# Shaping a minibinder against an Acidithiobacillus carrier domain

The starting design is a 90-residue helical minibinder, set against a carrier domain-containing protein from Acidithiobacillus thiooxidans.

Target sequence: MSYPKTSKLPVVPKAGNSIRRRIGHMLAGFGFQDAPDWPEAHPVDLEALQLVELSLNIEAEFDVDFRDDLIPPHPNLGDFVDMVEAALRQTTVDRQDKRRDMRSY

Starting binder: SNIILGMIENVKKIAEEFAAEIRKLVSEGKTKKAKKLLSDLRDLVDHFREVMTMYIAKGRADSDIKAAYEAKLAYAEKLYNDAKAIVDAN

Backbone model:
């Protein structure tokens, strides 16, 4: 049992790639070599440790506060894309409210 | 929900399963398979520490998460050391 694979440094291709493709490259680091080409409907079947690691990689790549507690059961790639998009919108809001720095979540 | 606390508990359970299988393999004289699984247990424990180190560095771990992590890491290290001792004796 090769459990779990630690992704190397996230090898995310240059600017111009969609959020979906960038997450796919992170998944390739876990051994899913074709994940950059996965459609949004493709299931993302990760062990719990890999899921936490993916969440951390997403935060680093997109510079967002990614809410891993909101990941649905049996997620697909599109669920992660939607969550990143939502996190990017929330990050914009938080930067606008930084002078009222009341909540740390 | 507490995905991180659930993950910490899952790592403990998997480490217990590894340790039990290693003991079984040694008792069956399957030392090469036991050594491979011992290496996999080492990798699991190391990866757990790496991921949790990153998680804690982001400031997202409260005291309950830190306490659960430290306890389960220490326990998993003990499981590894005990399993290693059995493998090394055979």
């Amino acid at each position: 049992m090769s459990y779990p694979k630690t992704s190397k440094l996230p090898v995310v291709p240059k600017a111009g790639n969609s959020i979906r493709r960038r997450i796919g490259h992170m998944l390739a680091g876990f051994g899913f070599q074709d994940a950059p080409d996965w459609p949004e409907a493709h299931p993302v079947d990760l062990e719990a440790l890999q899921l936490v690691e993916l969440s951390l990689n997403i935060e680093a790549e997109f510079d967002v506060d990614f809410r891993d507690d909101l990941i649905p059961p049996h997620p697909n790639l599109g669920d992660f894309v939607d969550m990143v998009e939502a996190a990017l919108r929330q990050t914009t809001v938080d930067r606008q409210d930084k002078r009222r720095d009341m909540r740390s979540y | 929900s507490n995905i991180i606390l659930g993950m910490i508990e899952n790592v403990k359970k998997i480490a217990e399963e590894f340790a039990a299988e290693i003991r079984k393999l040694v008792s069956e004289g399957k030392t090469k398979k036991a050594k491979k699984l011992l290496s996999d247990l080492r990798d699991l424990v190391d990866h757990f520490r790496e991921v949790m180190t990153m998680y804690i560095a982001k400031g997202r771990a409260d005291s309950d998460i830190k306490a659960a992590y430290e306890a389960k890491l220490a326990y998993a290290e003990k499981l590894y050391n005990d399993a290693k001792a059995i493998v090394d004796a055979n």

The binder's first helix lays Ile3, Ile4 and Met7 against target Ala48, Leu49, Val52 and Asp69. From its second helix, His47 and Val51 meet the target around Leu49 and Glu53, while Met54, Tyr55 and Lys58 gather on target Leu56. Binder Lys58 and Arg60 form salt bridges with target Glu59, and binder Phe18 and Leu44 reach the target's N-terminal loop.

All structures and binding effects described here are calculated, not measured in a laboratory. Each variant is built on, and compared with, the best design so far, called the incumbent.

## Along the target helix

What does Lys58Leu do near the end of the binder's second helix? Predicted binding is weaker. Lysine lay against target Leu56 and paired its charge with Glu59, whereas leucine only grazes them. Losing both interactions probably explains the decline.

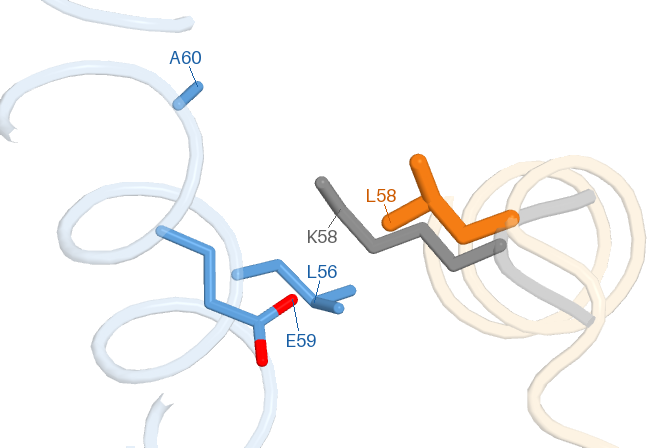
Lys58Leu beside target Leu56, Glu59 and Ala60, with the old side chain in gray, the new in orange and target residues in blue. Here and below, any dashes link polar atoms that lie close in one sampled model; the text goes by what most predictions agree on, which may be fewer bonds.

How does Ile14Leu/Val51Glu fare? It is strongly disfavored by the calculation, which finds no reliable binding arrangement. Binder Ile14 had no lasting target contact, but Val51 nestled against target Leu49, Val52 and Glu53. A negative charge there seems the likelier cause, although the edits are not separated.

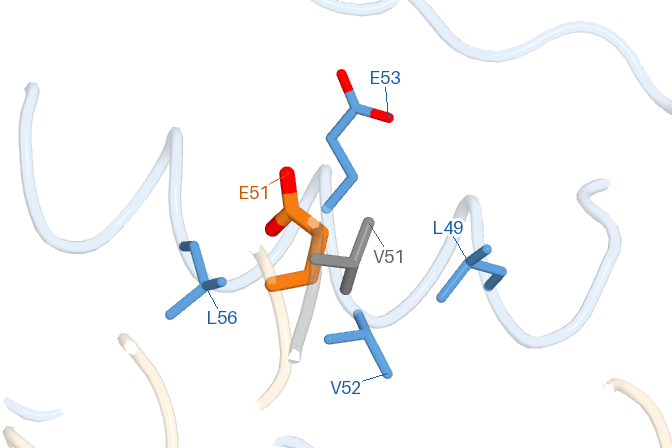
Val51Glu with target Leu49, Val52, Glu53 and Leu56.

And Ser1His/Val51Lys, with the opposite charge? Predicted binding is again much weaker, and the binder's placement is uncertain. Its Ser1 only brushed target Asp69. Lysine might in principle pair with target Glu53, but may be too long and polar for valine's place.

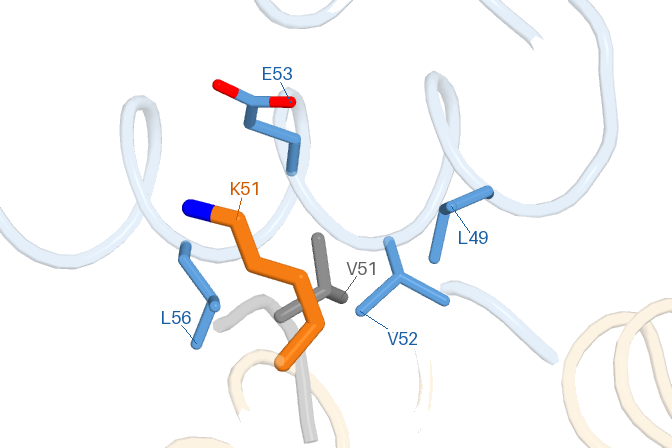
Val51Lys with target Leu49, Val52, Glu53 and Leu56.

What follows from Asp43Tyr/Val51His? This variant is expected to reduce affinity sharply and yields no dependable complex. Binder Asp43 had no steady partner. Every replacement of Val51 came with another edit, but the shared outcome suggests that this spot suits a compact, nonpolar side chain.

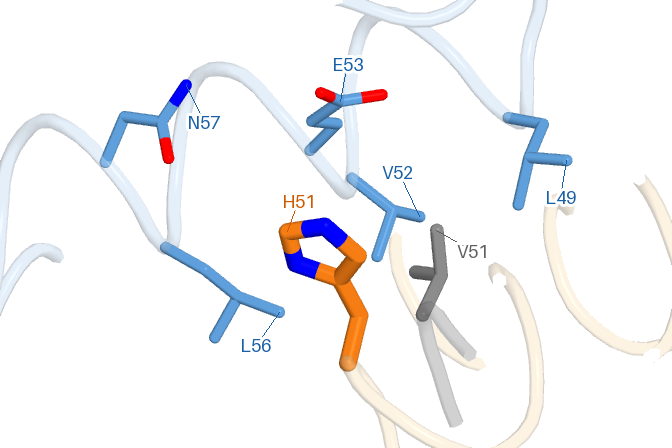
Val51His with target Leu49, Val52, Glu53, Leu56 and Asn57.

What happens with Tyr55Met, one helical turn along? The modelled interaction gets weaker. Methionine keeps tyrosine's contact with target Leu56 and adds Val52. Elsewhere, binder Val11 and Phe18 gain contacts with target Leu49 and Tyr3, while binder Ile4 leaves target Val52. These shifts do not clearly explain the loss.

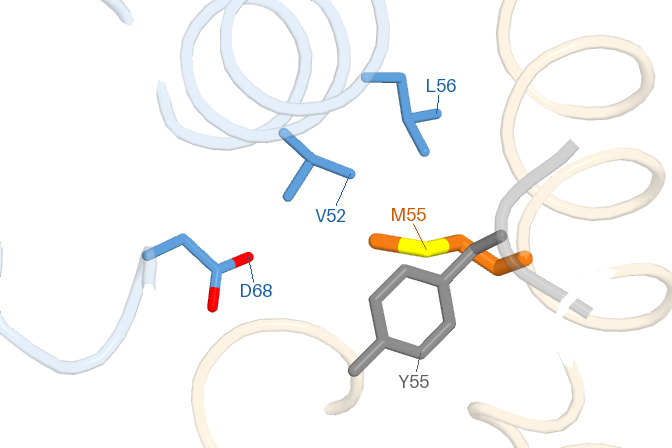
Tyr55Met with target Val52, Leu56 and Asp68.

## The first helix and the acidic edge

How is Ile3Phe received at the start of the binder's first helix? It is favored by the calculation and becomes the incumbent. Isoleucine rested only on target Asp69, whereas the ring also reaches Leu51, Val52 and Asp68. Binder Val11 meets target Leu49 too. Fuller coverage of nonpolar surface probably accounts for the gain.

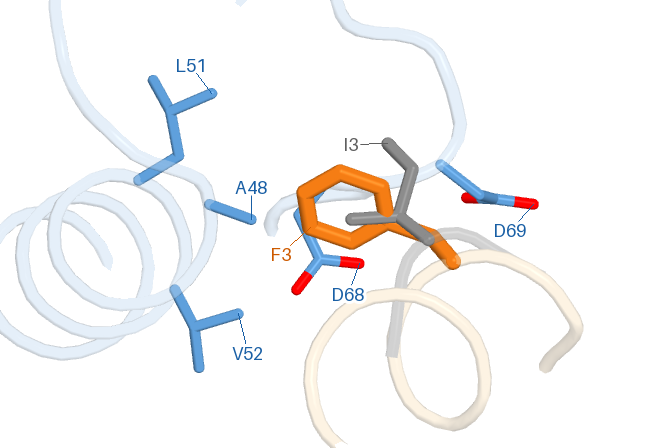
Ile3Phe with target Ala48, Leu51, Val52, Asp68 and Asp69.

What does Glu17Ile/Lys58Gln bring? Predicted binding is far weaker. Binder position 17 loses its faint touch on target Met1, and Gln58 merely skims target Leu56, where lysine sat firmly. Binder Val11 leaves target Leu49, although binder Tyr55 and Arg60 pick up target Val52 and Leu56. Removing lysine is a plausible cause, but neither edit is isolated.

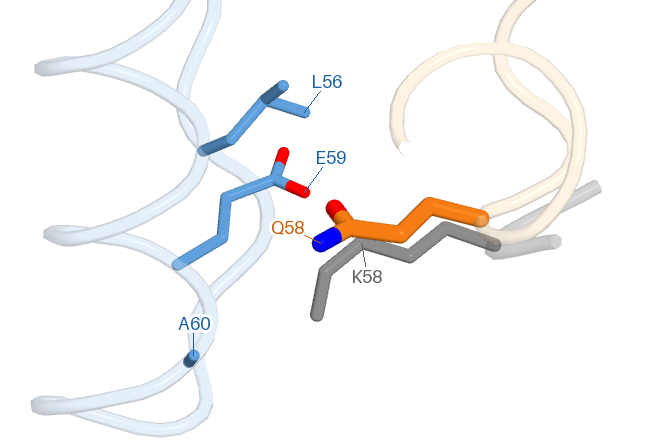
Lys58Gln with target Leu56, Glu59 and Ala60.

What about Asp43Tyr/Arg60Tyr, at opposite ends of the interface? The modelled interaction gets stronger, and both edits are carried forward. Unlike aspartate, binder Tyr43 lies against target Tyr3 and Lys5 and hydrogen-bonds to the Thr6 backbone. Binder Tyr60 trades arginine's salt bridges with target Glu59 and Asp68 for a hydrogen bond to Glu59 and packing against Glu59 and Arg67.

Binder Lys58 also leaves target Leu56 and gains a salt bridge with Asp65, while binder Phe18 and Glu21 add contacts with target Ser2 and Met1. Tyrosine's combination of ring and hydroxyl may suit both sites, but the credit cannot be divided.

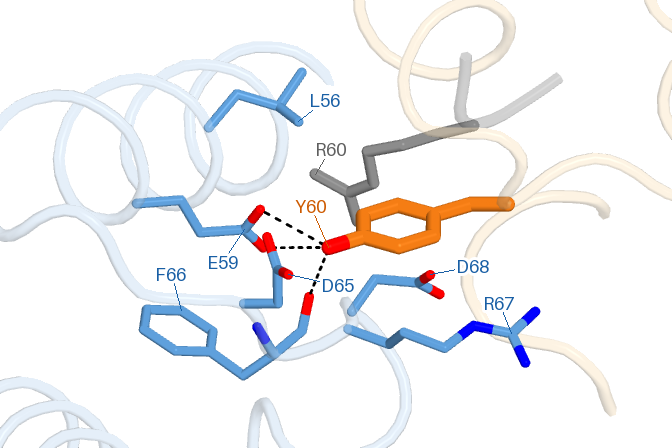
Arg60Tyr with target Leu56, Glu59 and Asp65 through Asp68.

How does Asn10Val/Lys58His compare with this incumbent? It is predicted to be very harmful. Valine cannot keep binder Asn10's hydrogen bond to target Glu47. Histidine loses lysine's salt bridges with target Glu59 and Asp65 and hardly reaches Leu56. Binder Leu37 also parts from target Met1.

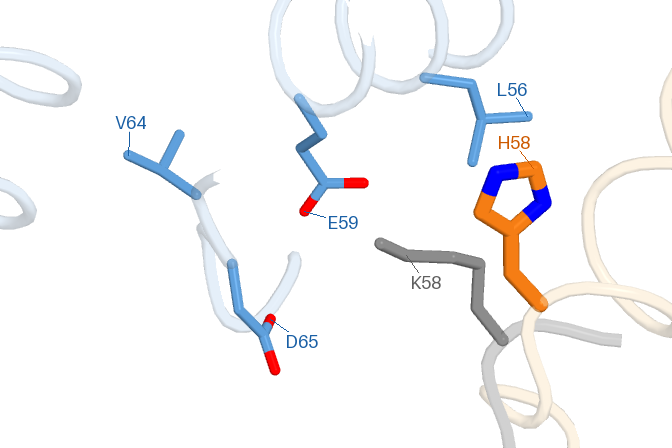
Lys58His with target Leu56, Glu59, Val64 and Asp65.

What is the effect of Tyr55Asp? Predicted binding is much weaker, with no trustworthy docking arrangement. In the incumbent, binder Tyr55 only lightly touches target Val52, Leu56, Arg67 and Asp68, so lost contacts explain little. A negative charge may be unwelcome beside this nonpolar and acidic surface, and aspartate also tends to destabilize helices.

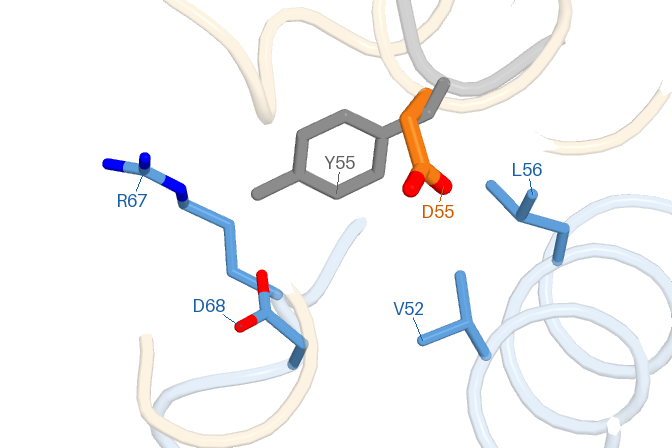
Tyr55Asp, laid onto the earlier design's pose, with target Val52, Leu56, Arg67 and Asp68.

What does Lys58His do alone? It is expected to reduce affinity, though less than when paired with Asn10Val, which suggests that binder Asn10 contributes too. Histidine settles on target Leu56, and binder Tyr60 gains target Asp65. However, the shorter, mostly neutral histidine does not replace the salt bridges to target Glu59 and Asp65.

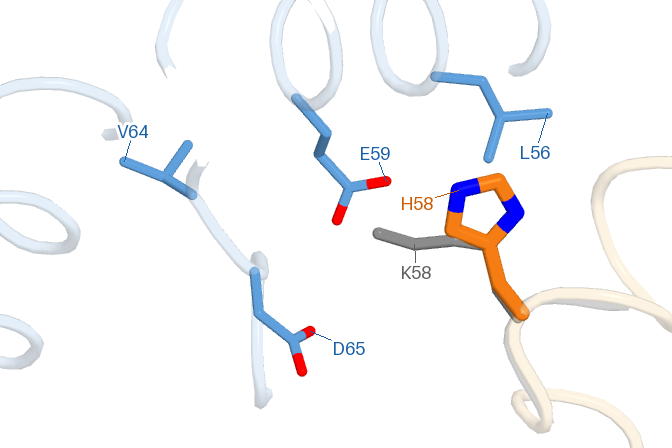
Lys58His with target Leu56, Glu59, Val64 and Asp65.

## The N-terminal loop and the helix flanks

Where does Tyr43Phe/Lys58Ile lead? The calculation strongly disfavors it and cannot place the binder with confidence. Phenylalanine lacks the hydroxyl available for bonding to the target Thr6 backbone, and isoleucine cannot form salt bridges with target Glu59 and Asp65. Either loss, or both, could be responsible.

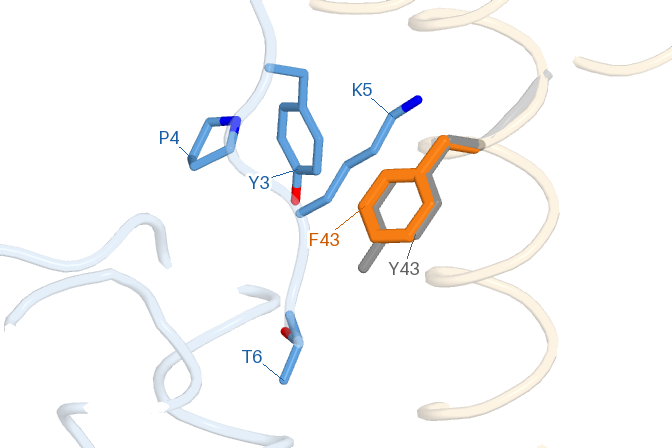
Tyr43Phe, laid onto the earlier design's pose, with target Tyr3, Pro4, Lys5 and Thr6.

What does Met54Arg change in the binder's second helix? Predicted binding is stronger, making this variant the incumbent. Arginine preserves methionine's packing against target Leu56 and adds a hydrogen bond to Asn57. Its long stem and polar tip appear to suit this boundary between nonpolar and polar surface.

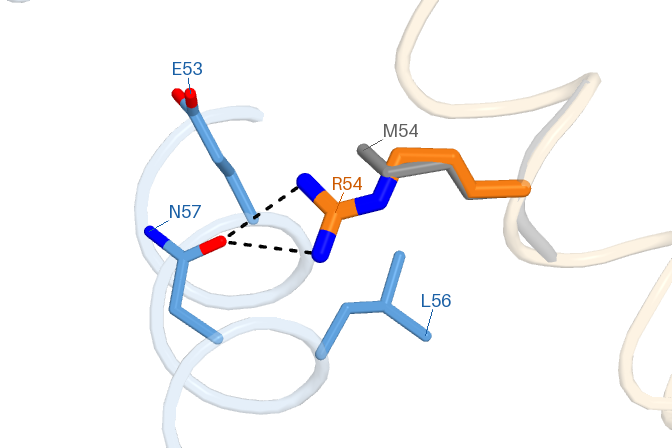
Met54Arg with target Glu53, Leu56 and Asn57.

How does Phe3Tyr/Tyr43Glu turn out? It is predicted to be harmless but no real improvement, so the incumbent stays. The ring at binder position 3 keeps target Val52 and Ile71 but loses Ala48 and Leu51. Binder Glu43 only brushes target Lys5, giving up tyrosine's packing and hydrogen bond, and binder Phe18 leaves target Ser2. The contacts do not explain why this costs so little, and the result cautions against treating binder Tyr43 as essential.

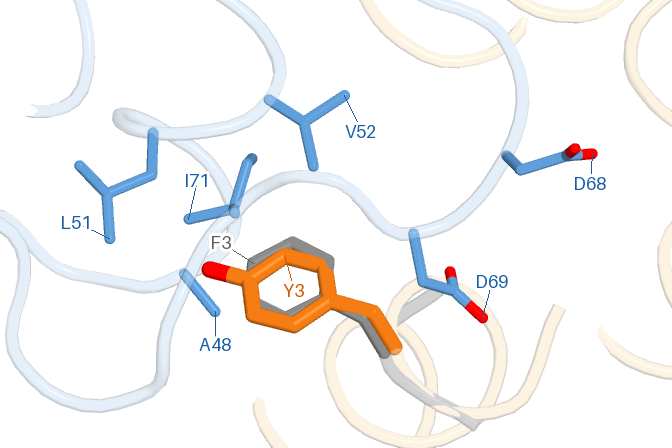
Phe3Tyr with target Ala48, Leu51, Val52, Asp68, Asp69 and Ile71.

What comes of Phe18Thr in the binder's first helix? Predicted binding is essentially unchanged, and the edit is not kept. Packing against target Met1, Ser2 and Tyr3 gives way to a hydrogen bond with the Met1 backbone. Binder Ile14 now meets target Tyr3, and binder Leu37 and Asp40 meet target Ser2, perhaps compensating for the ring.

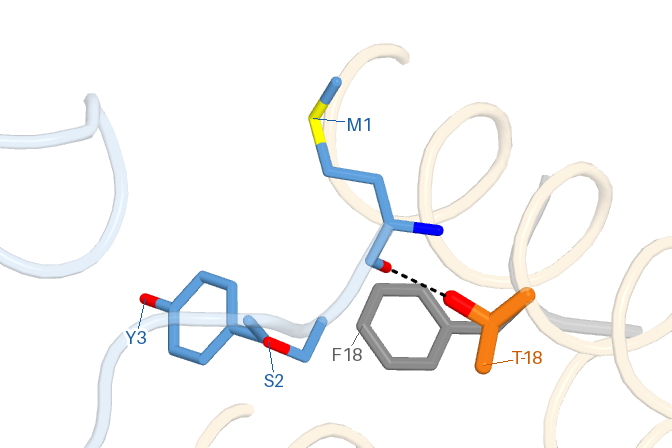
Phe18Thr with target Met1, Ser2 and Tyr3.

And Phe3Lys? The modelled interaction gets weaker. Lysine hydrogen-bonds to the target Ile71 backbone but gives up the ring's packing against target Ala48, Leu51, Val52 and Ile71. That bond apparently cannot repay the lost nonpolar contact.

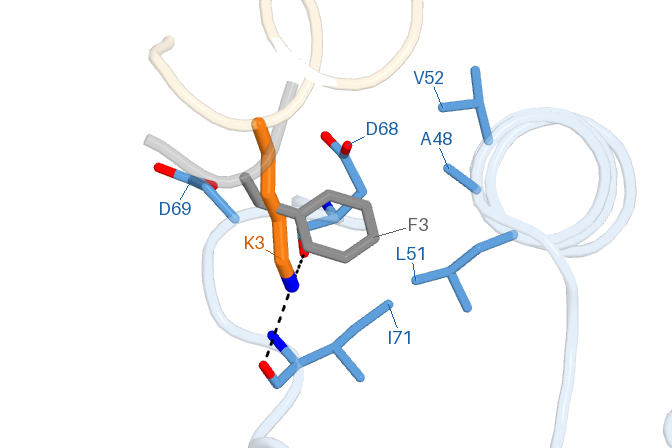
Phe3Lys with target Ala48, Leu51, Val52, Asp68, Asp69 and Ile71.

## What the target wants from a binder

The best design overall carries Ile3Phe/Asp43Tyr/Met54Arg/Arg60Tyr. Its predicted binding is far stronger than the starting design's, and its interface is modelled with confidence.

Final binder: SNFILGMIENVKKIAEEFAAEIRKLVSEGKTKKAKKLLSDLRYLVDHFREVMTRYIAKGYADSDIKAAYEAKLAYAEKLYNDAKAIVDAN

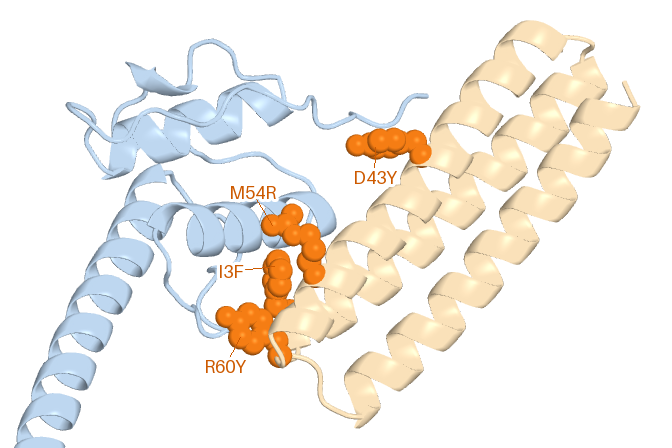
The final complex, with the target in pale blue, the binder in pale orange and side chains that differ from the start as orange spheres.

The predictions favor nonpolar coverage of target Ala48, Leu49, Leu51 and Val52. An aromatic ring at binder position 3 and a compact valine at 51 provide it, alongside binder Ile4, Met7, Val11 and Phe48.

Around that core, they favor side chains capable of both packing and polar bonding: binder His47 at target Glu53, Arg54 at target Leu56 and Asn57, and Lys58 facing target Glu59 and Asp65. Tyrosines at binder positions 43 and 60 are favored as a pair, although the target's N-terminal loop seems tolerant of different partners at 18 and 43.

The calculations argue against lysine at binder position 3, methionine or especially aspartate at 55, and, with less certainty, larger polar residues at 51 or the loss of Asn10. Every variant that replaces binder Lys58 is predicted to bind more weakly, so its long, positively charged side chain is worth keeping.